Scientist: The target is the ribonuclease P protein component from Nitrosomonas: MNFKCQLSGDLLQIYTKPNGLGYARLGLIVSKKFERHATRRNRIKRILRETFRRKRGGDKIKEMDWLIRLRRPMIKSESKGLVTEMQLLMLELSDVTINN

The starting antibody Fv, numbered sequentially along each chain, is: VH: QVQLQQSDAELVKPGASVKISCKASGYDITNTILHWVKQKPEQGLEWIGYIFPSIDRIKYNEKFKGKATLTADKSSSTAYMQLNSLTSEDSAVYFCKMRFYPYWGQGTTLTVSS VL: DIVMTQSQKFMSTSLGNRVSVTCKASQNISYFLAWFQQKPGQSPKTLIYSASFRRSGVPDRFTGSGSGTDFTLTINNVQSEDLAEYFCQQINRKPTTFGGGTKLEIK

Predicted complex (target, then binder):
């Protein structure tokens, strides 16, 4: 996949591209390199999926392909930060992906 | 450790131009949006604009169009802000920042004096 | 442009007290507000984003609240190192704009 538009935070990298489908699609990458235990990888993915589905303040998820990748090992106490970072990165990318 | 290192203070004459640099270390600027902010001594903060090198996107506060020009050199991980046609109103401290990183650049003091 | 108003330019308090810094937006900005601390001679530091989410490394005694147009930064158990100026910033609409600041003094 050629994802030109990307943005990194502390824990996550987020990529977007147009898809022409009229709805958003989500891909998640949590590498064994950063979390060895499958159950913990699945918990991280669940957190990210739940965050993706939720609307905050009435915001609509932009109708693009979204790829979200954990970019470093994460400790347990960082779980709250994960949700917030994802929301901010998605907001930033939504704001700058409109060509106008 | 991510750091934003700005160029040194500048003393310049009215009518000149200046180019302020902001070098990112420990981080690739192609993965971020860099914002520029003006702070006058007894005044608040003003947003100048951002540059998003990943897609070559630049957005200016309308107040600073024609005054400021934002560029980036991806190979050196350095962003630049050029200020043109300087007047005493441009005397300020200028910051670069990333939204997700809690610390800003250290600031660059610009003094425009005849 | 969205005007951000911090009606109190100066506030004075004593160690251990609770203080609230307020910020009002001229239009609804949902939760898209950040709080910054600037100590004398230093660059600003982000304390809180999204109205209520504390940045890593910021003491628990700093809390943010509010949504829409009215926002509050509360500092519990004020410490001497909290001597600073505090700014809000809306990030809902461009140009993103800042409040005029509130200087906190400790008696």
């Amino acid at each position: 996949m050629n994802f030109k538009c990307q943005l990194s935070g502390d824990l996550l990298q987020i990529y977007t591209k147009p898809n022409g489908l009229g709805y958003a699609r989500l891909g998640l990458i949590v590498s064994k390199k950063f979390e060895r235990h499958a159950t913990r990888r699945n918990r991280i993915k669940r957190i990210l999926r739940e965050t993706f589905r939720r609307k905050r303040g009435g915001d609509k998820i932009k109708e693009m392909d979204w790829l979200i990748r954990l970019r470093r090992p994460m400790i347990k106490s960082e779980s709250k930060g994960l949700v917030t970072e994802m929301q901010l990165l998605m907001l930033e990318l939504s704001d700058v992906t409109i060509n106008n | 450790q991510v750091q934003l290192q700005q160029s040194d203070a500048e003393l310049v004459k009215p009518g000149a131009s200046v180019k302020i640099s902001c070098k990112a270390s420990g981080y690739d600027i192609t993965n971020t949006i860099l914002h520029w902010v003006k702070q006058k001594p007894e005044q608040g903060l003003e947003w100048i604009g951002y540059i998003f090198p990943s897609i070559d996107r630049i957005k200016y506060n309308e107040k600073f169009k024609g005054k400021a020009t934002l560029t980036a050199d991806k190979s050196s991980s350095t962003a630049y802000m050029q200020l043109n046609s300087l007047t005493s109103e441009d005397s300020a401290v200028y910051f670069c920042k990333m939204r997700f990183y809690p610390y800003w650049g250290q600031g660059t003091t610009l003094t425009v004096s005849s | 442009d969205i005007v951000m108003t911090q009606s109190q330019k100066f506030m004075s308090t004593s160690l251990g007290n609770r203080v609230s810094v307020t910020c009002k937006a001229s239009q609804n900005i949902s939760y898209f507000l950040a709080w910054f601390q600037q100590k004398p001679g230093q660059s600003p530091k982000t304390l809180i984003y999204s109205a209520s989410f504390r940045r890593s490394g910021v003491p628990d005694r700093f809390t943010g609240s509010g949504s829409g147009t009215d926002f509050t930064l509360t500092i519990n158990n004020v410490q001497s190192e909290d001597l600073a100026e505090y700014f809000c910033q809306q990030i809902n609409r461009k140009p993103t704009t800042f409040g005029g600041g509130t200087k906190l003094e400790i008696k």

All structures and binding effects here are computed predictions rather than laboratory measurements.

What do VL Y49V and VL S52Q do?

Colleague: Predicted affinity decreases. Framework VL Y49 rests against target L88, while VL S52 in CDR-L2 only grazes target R56. Valine may be too short to replace the ring, but the variant has no reliable pose to check.

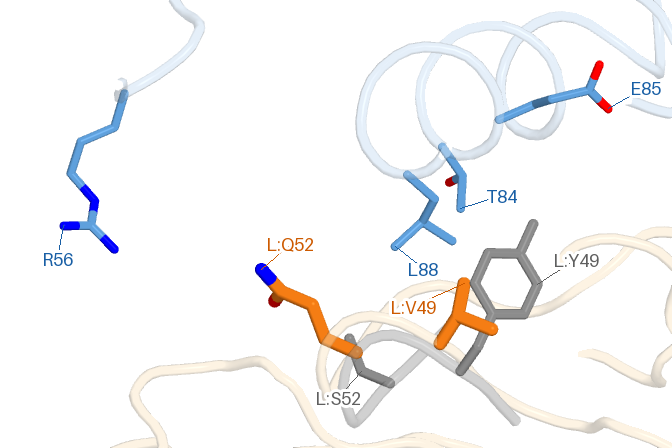
VL Y49V and S52Q, with old side chains gray, new ones orange, and target R56, T84 and L88 blue. In every panel, a dashed line is a polar contact in that particular model; the text follows the consensus of the predictions, so the two can differ.

Scientist: And VH S54K with VL F53V?

Colleague: The variant underperforms in silico. In the starting design, VH S54 in CDR-H2 hydrogen-bonds to the target's K4 backbone, and VL F53 in CDR-L2 lies against target R56 and T84. The new placement is uncertain, leaving the cause open.

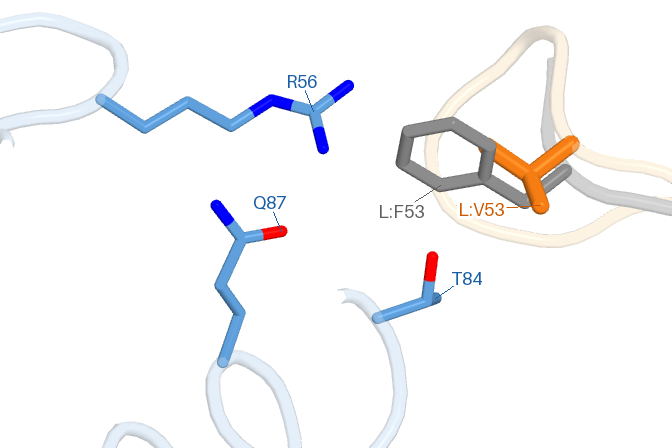
VL F53V overlaid on the earlier pose, near target R56, T84 and Q87.

Scientist: How about VH Y27R and VL Y49F?

Colleague: Computed binding is essentially unchanged, so neither is kept. VH position 27 in CDR-H1 trades contact with target S8 for a positive charge near target R71. VL F49 retains target L88 and adds T84, suggesting its hydroxyl is dispensable.

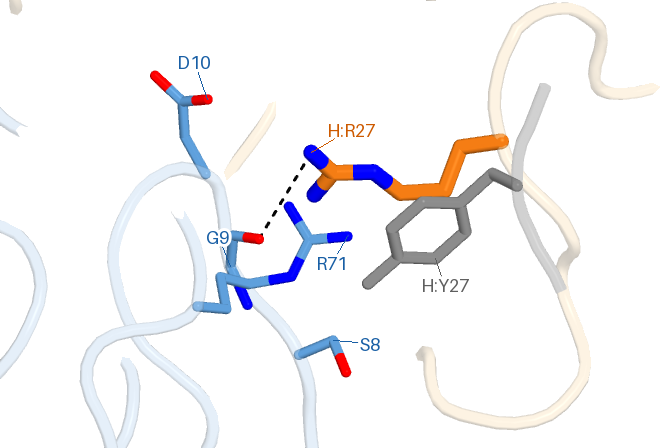
VH Y27R near target S8 and R71.

Scientist: What about VH R99H with VL Y31F?

Colleague: It scores below the starting design. VH R99 in CDR-H3 forms a salt bridge with target E92, and VL Y31 in CDR-L1 hydrogen-bonds to the target's R56 backbone. Both replacements alter those polar groups, but without a trustworthy pose neither can be singled out.

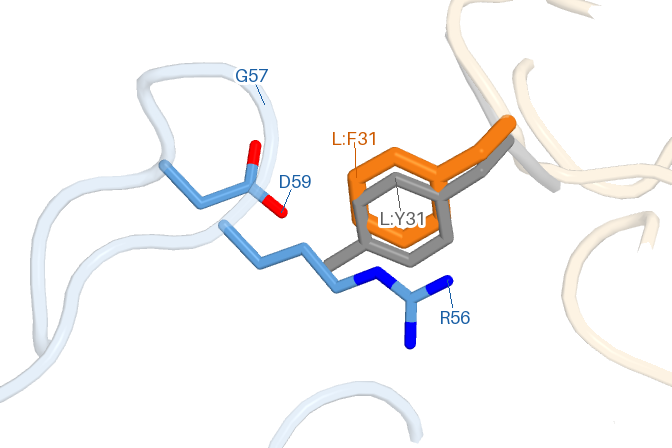
VL Y31F overlaid on the earlier pose, near target R56 and G57.

Scientist: Suppose we combine VH Y27N, VH I33H and VL K94Y.

Colleague: Computed binding goes down, and the pose becomes uncertain. Originally VH Y27 touches target S8, VH I33 in CDR-H1 meets target L7, E92 and V96, and VL K94 in CDR-L3 pairs with target D95. Polar histidine may suit that largely hydrophobic patch poorly, and tyrosine cannot form the salt bridge.

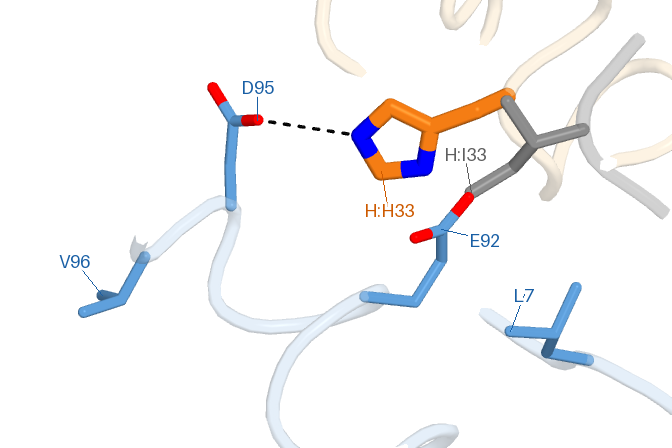
VH I33H near target L7, E92 and V96.

Scientist: And VH F52L, VH F100K and VL F32V?

Colleague: Predicted affinity falls, with no dependable placement. Three rings disappear: VH F52 in CDR-H2 from target C5, Q6, L93 and V96; VH F100 in CDR-H3 from target L88 and L89; and VL F32 in CDR-L1 from target D59 and L91. Lost packing or a charge beside leucines could be responsible.

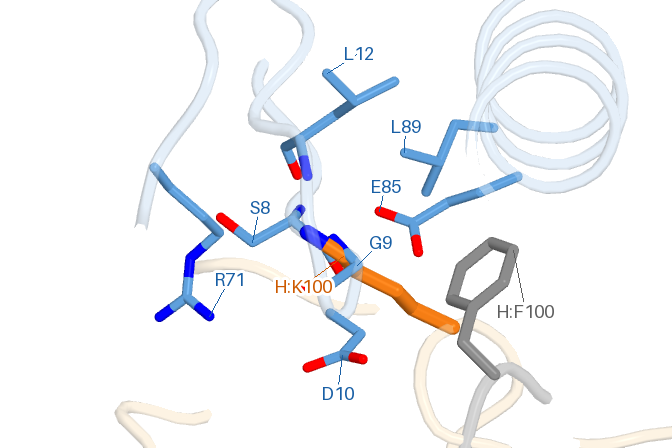
VH F100K overlaid on the earlier pose, near target E85 and L89.

Scientist: What happens with VH Y50E, VH R57Y and VL S52L?

Colleague: The variant scores level with the start and is set aside. In CDR-H2, VH position 50 exchanges packing against target V96 for a negative charge near target E92. VH Y57 still touches V96 but lacks arginine's backbone hydrogen bonds, and VL L52 makes no lasting contact. Gains elsewhere, including VL S50 bonding to target T84, may compensate.

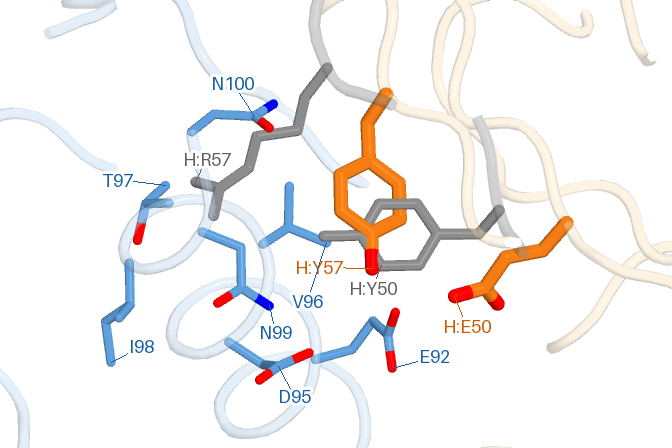
VH R57Y and Y50E near target E92, V96 and I98.

Scientist: What about VH N31T, I33L and F52Y?

Colleague: Predicted affinity increases greatly, and this becomes the working design. VH T31 in CDR-H1 touches target Q6 instead of hydrogen-bonding to it, and preserves the backbone pairing with target S8. VH L33 keeps target L7 and V96. VH Y52 lies against target C5, L7 and V96 and adds a hydrogen bond to the Q6 backbone, so it plausibly suits a strand offering both nonpolar side chains and polar backbone. VH Y50 and K59 also gain polar links to target D95. The replacements share the credit.

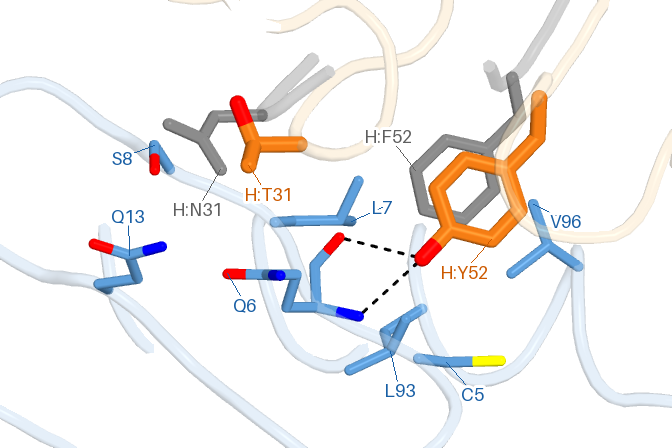
VH F52Y and N31T near target C5, Q6, L7, S8 and V96.

Scientist: Now VH S54L, F100I and Y101R?

Colleague: This outperforms the working design in silico and replaces it. VH L54 trades the backbone bond to target K4 for packing against C5. VH I100 keeps target L88 and L89, exchanging G9 and E85 for E92, so a ring seems unnecessary there. In CDR-H3, VH R101 reaches target G9 and D10, which tyrosine hardly engaged, though it nears the like-charged R71. VH H35 also gains a hydrogen bond to target E92.

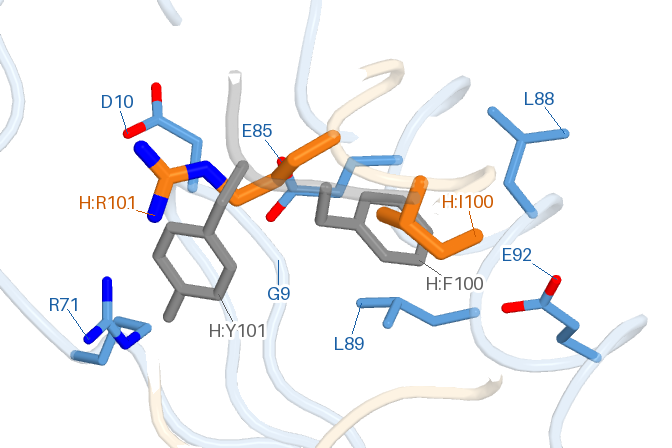
VH F100I and Y101R near target D10, R71, L88 and L89.

Scientist: How does VH Y52T with VL R93D fare?

Colleague: Computed binding goes down sharply. VH T52 only brushes target V96, losing tyrosine's strand contacts. VL position 93 in CDR-L3 loses its salt bridge with target D59, which aspartate would tend to repel. The VH K59 salt bridge to target D95 disappears too.

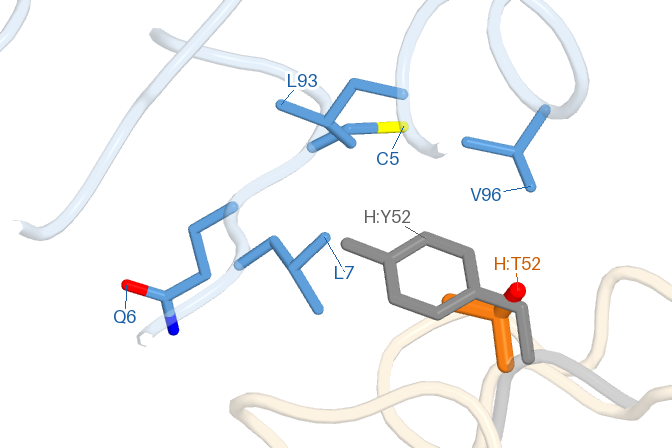
VH Y52T near target C5, Q6, L7 and V96.

Scientist: And VH R99L with VL F53M?

Colleague: It scores above the working design, and both carry forward. VH L99 still touches target E92 without arginine's salt bridge, while VL K94 now pairs with E92, perhaps taking over that role. Flexible VL M53 keeps phenylalanine's contact with target T84 and extends to K80.

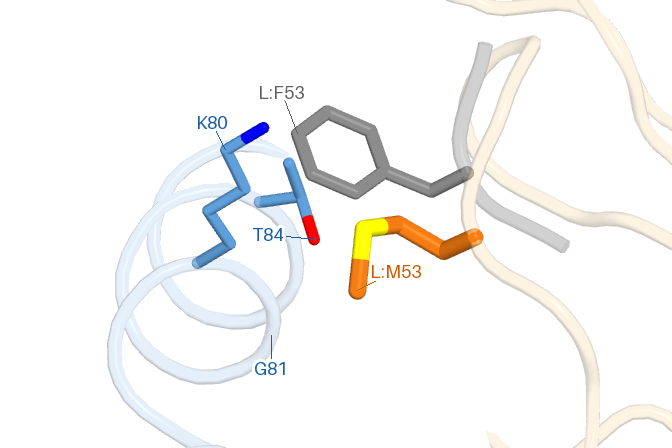
VL F53M near target K80 and T84.

Scientist: What do VL Y31K and F32Y change?

Colleague: Predicted affinity holds about steady, so the working design stays. VL K31 retains the hydrogen bond tyrosine now makes to target Q87, but loses packing against T84 and Q87. VL Y32 leaves Q87 yet still covers target L88 and L91, as either ring can.

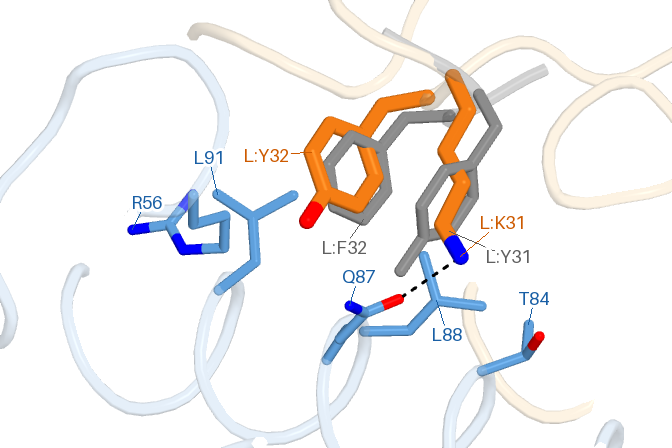
VL F32Y and Y31K near target Q87, L88 and L91.

Scientist: And VL Y31H with VL S50T?

Colleague: The pair performs comparably in silico and is not adopted. VL H31 also keeps the bond to target Q87 with less packing. VL T50 in CDR-L2 adds a hydrogen bond to target T84, which serine only touched, and reaches L88, without net benefit.

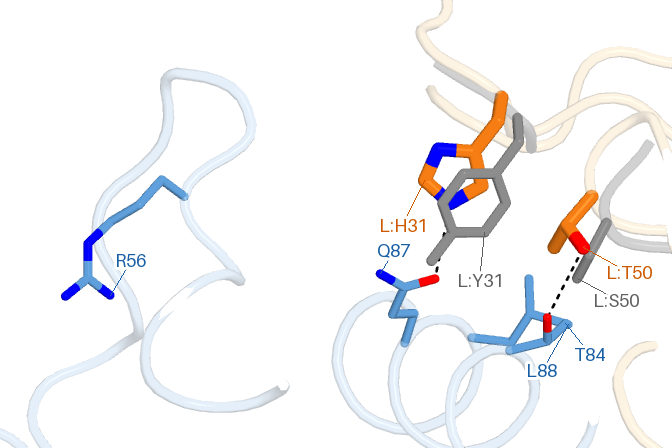
VL Y31H and S50T near target T84, Q87 and L88.

Scientist: How about VH K59R and VL Y31V?

Colleague: Computed binding barely moves, and neither is retained. VH R59 in CDR-H2 preserves the salt bridge to target D95 and adds packing. VL V31 loses the hydrogen bond and scarcely reaches target Q87, suggesting that position is tolerant in this design.

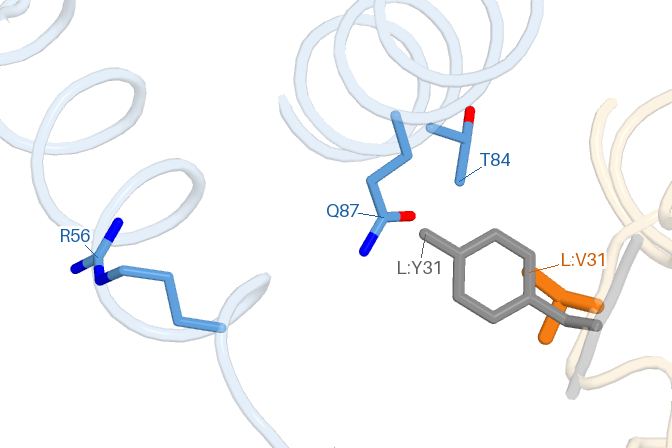
VL Y31V near target T84 and Q87.

Scientist: What about VL S30E with VL N92L?

Colleague: Computed binding goes up, giving a new working design. VL E30 in CDR-L1 hydrogen-bonds to the target's G57 backbone, where serine had no stable contact. VL L92 in CDR-L3 settles against target G57 and L91, a nonpolar surface that asparagine hardly reached. VL R93 also bonds to the G57 backbone, so together they may secure this loop better.

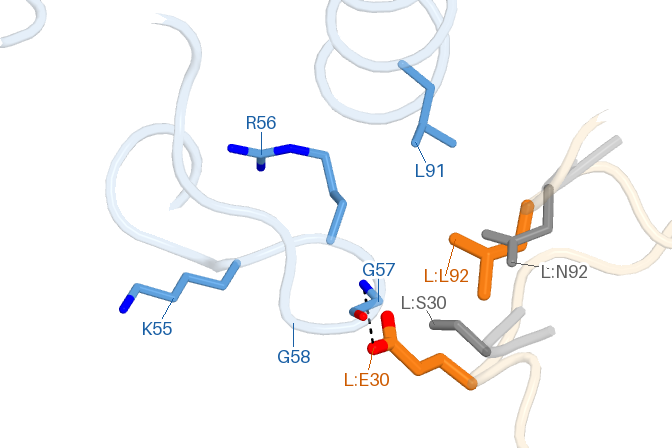
VL N92L and S30E near target G57 and L91.

Scientist: And VH Y52I, VL R93L and VL K94H?

Colleague: Predicted affinity decreases steeply, and no reliable pose emerges. The variant removes the VH Y52 ring and hydroxyl from the target strand, along with the side chains forming salt bridges from VL R93 to target D59 and VL K94 to target E92. Their individual costs are unresolved.

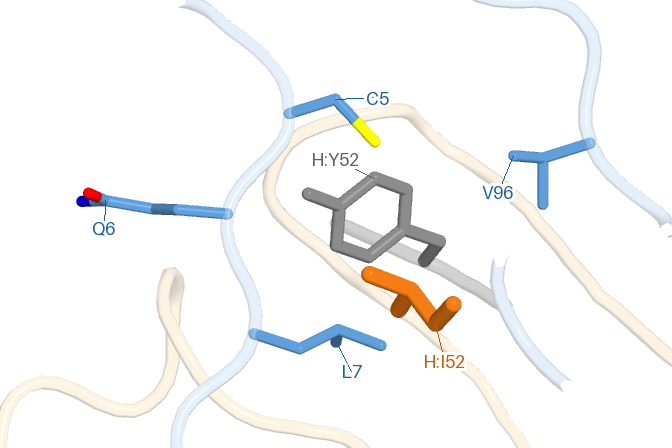
VH Y52I near target C5, Q6, L7 and V96.

Scientist: What happens with VH R57M and VL R93A?

Colleague: The variant underperforms the working design in silico. VH M57 touches target V96 just as arginine does, whereas VL A93 loses both the target G57 hydrogen bond and the D59 salt bridge. That points toward VL position 93, though it is never changed alone.

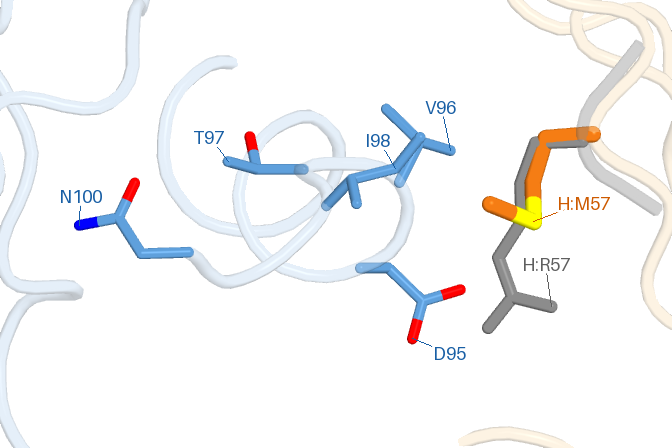
VH R57M near target V96 and I98.

Scientist: Which design comes out best overall?

Colleague: The one completed by VL S30E and N92L, which scores far above the start with a confidently predicted interface: VH: QVQLQQSDAELVKPGASVKISCKASGYDITTTLLHWVKQKPEQGLEWIGYIYPLIDRIKYNEKFKGKATLTADKSSSTAYMQLNSLTSEDSAVYFCKMLIRPYWGQGTTLTVSS VL: DIVMTQSQKFMSTSLGNRVSVTCKASQNIEYFLAWFQQKPGQSPKTLIYSASMRRSGVPDRFTGSGSGTDFTLTINNVQSEDLAEYFCQQILRKPTTFGGGTKLEIK

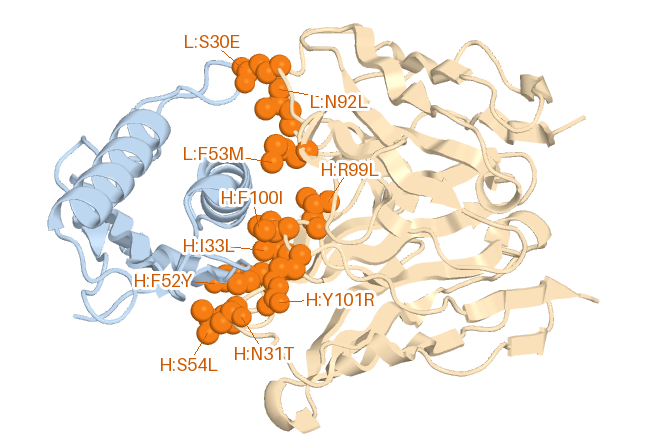
The final complex, with the target pale blue, the binder pale orange and side chains differing from the start as orange spheres.

Scientist: What does this target want from a binder?

Colleague: The predictions favor tyrosine at VH 52, threonine at VH 31 and leucines at VH 33 and 54, covering the target's C5–S8 strand and neighboring V96. Along the target helix bearing L88, L89 and L91, they favor nonpolar side chains: VH L99 and I100, VL L92 and a ring at VL 32.

They also favor positive charges facing target acids, with VH 59 at D95, VL 93 at D59 and VL 94 at E92, plus VL E30 bonding to the target's G57 backbone. VL 31 appears flexible in its requirements. The predictions argue against losing the VH 52 ring or VL R93, or putting lysine at VH 100, although every such inference comes from combined replacements.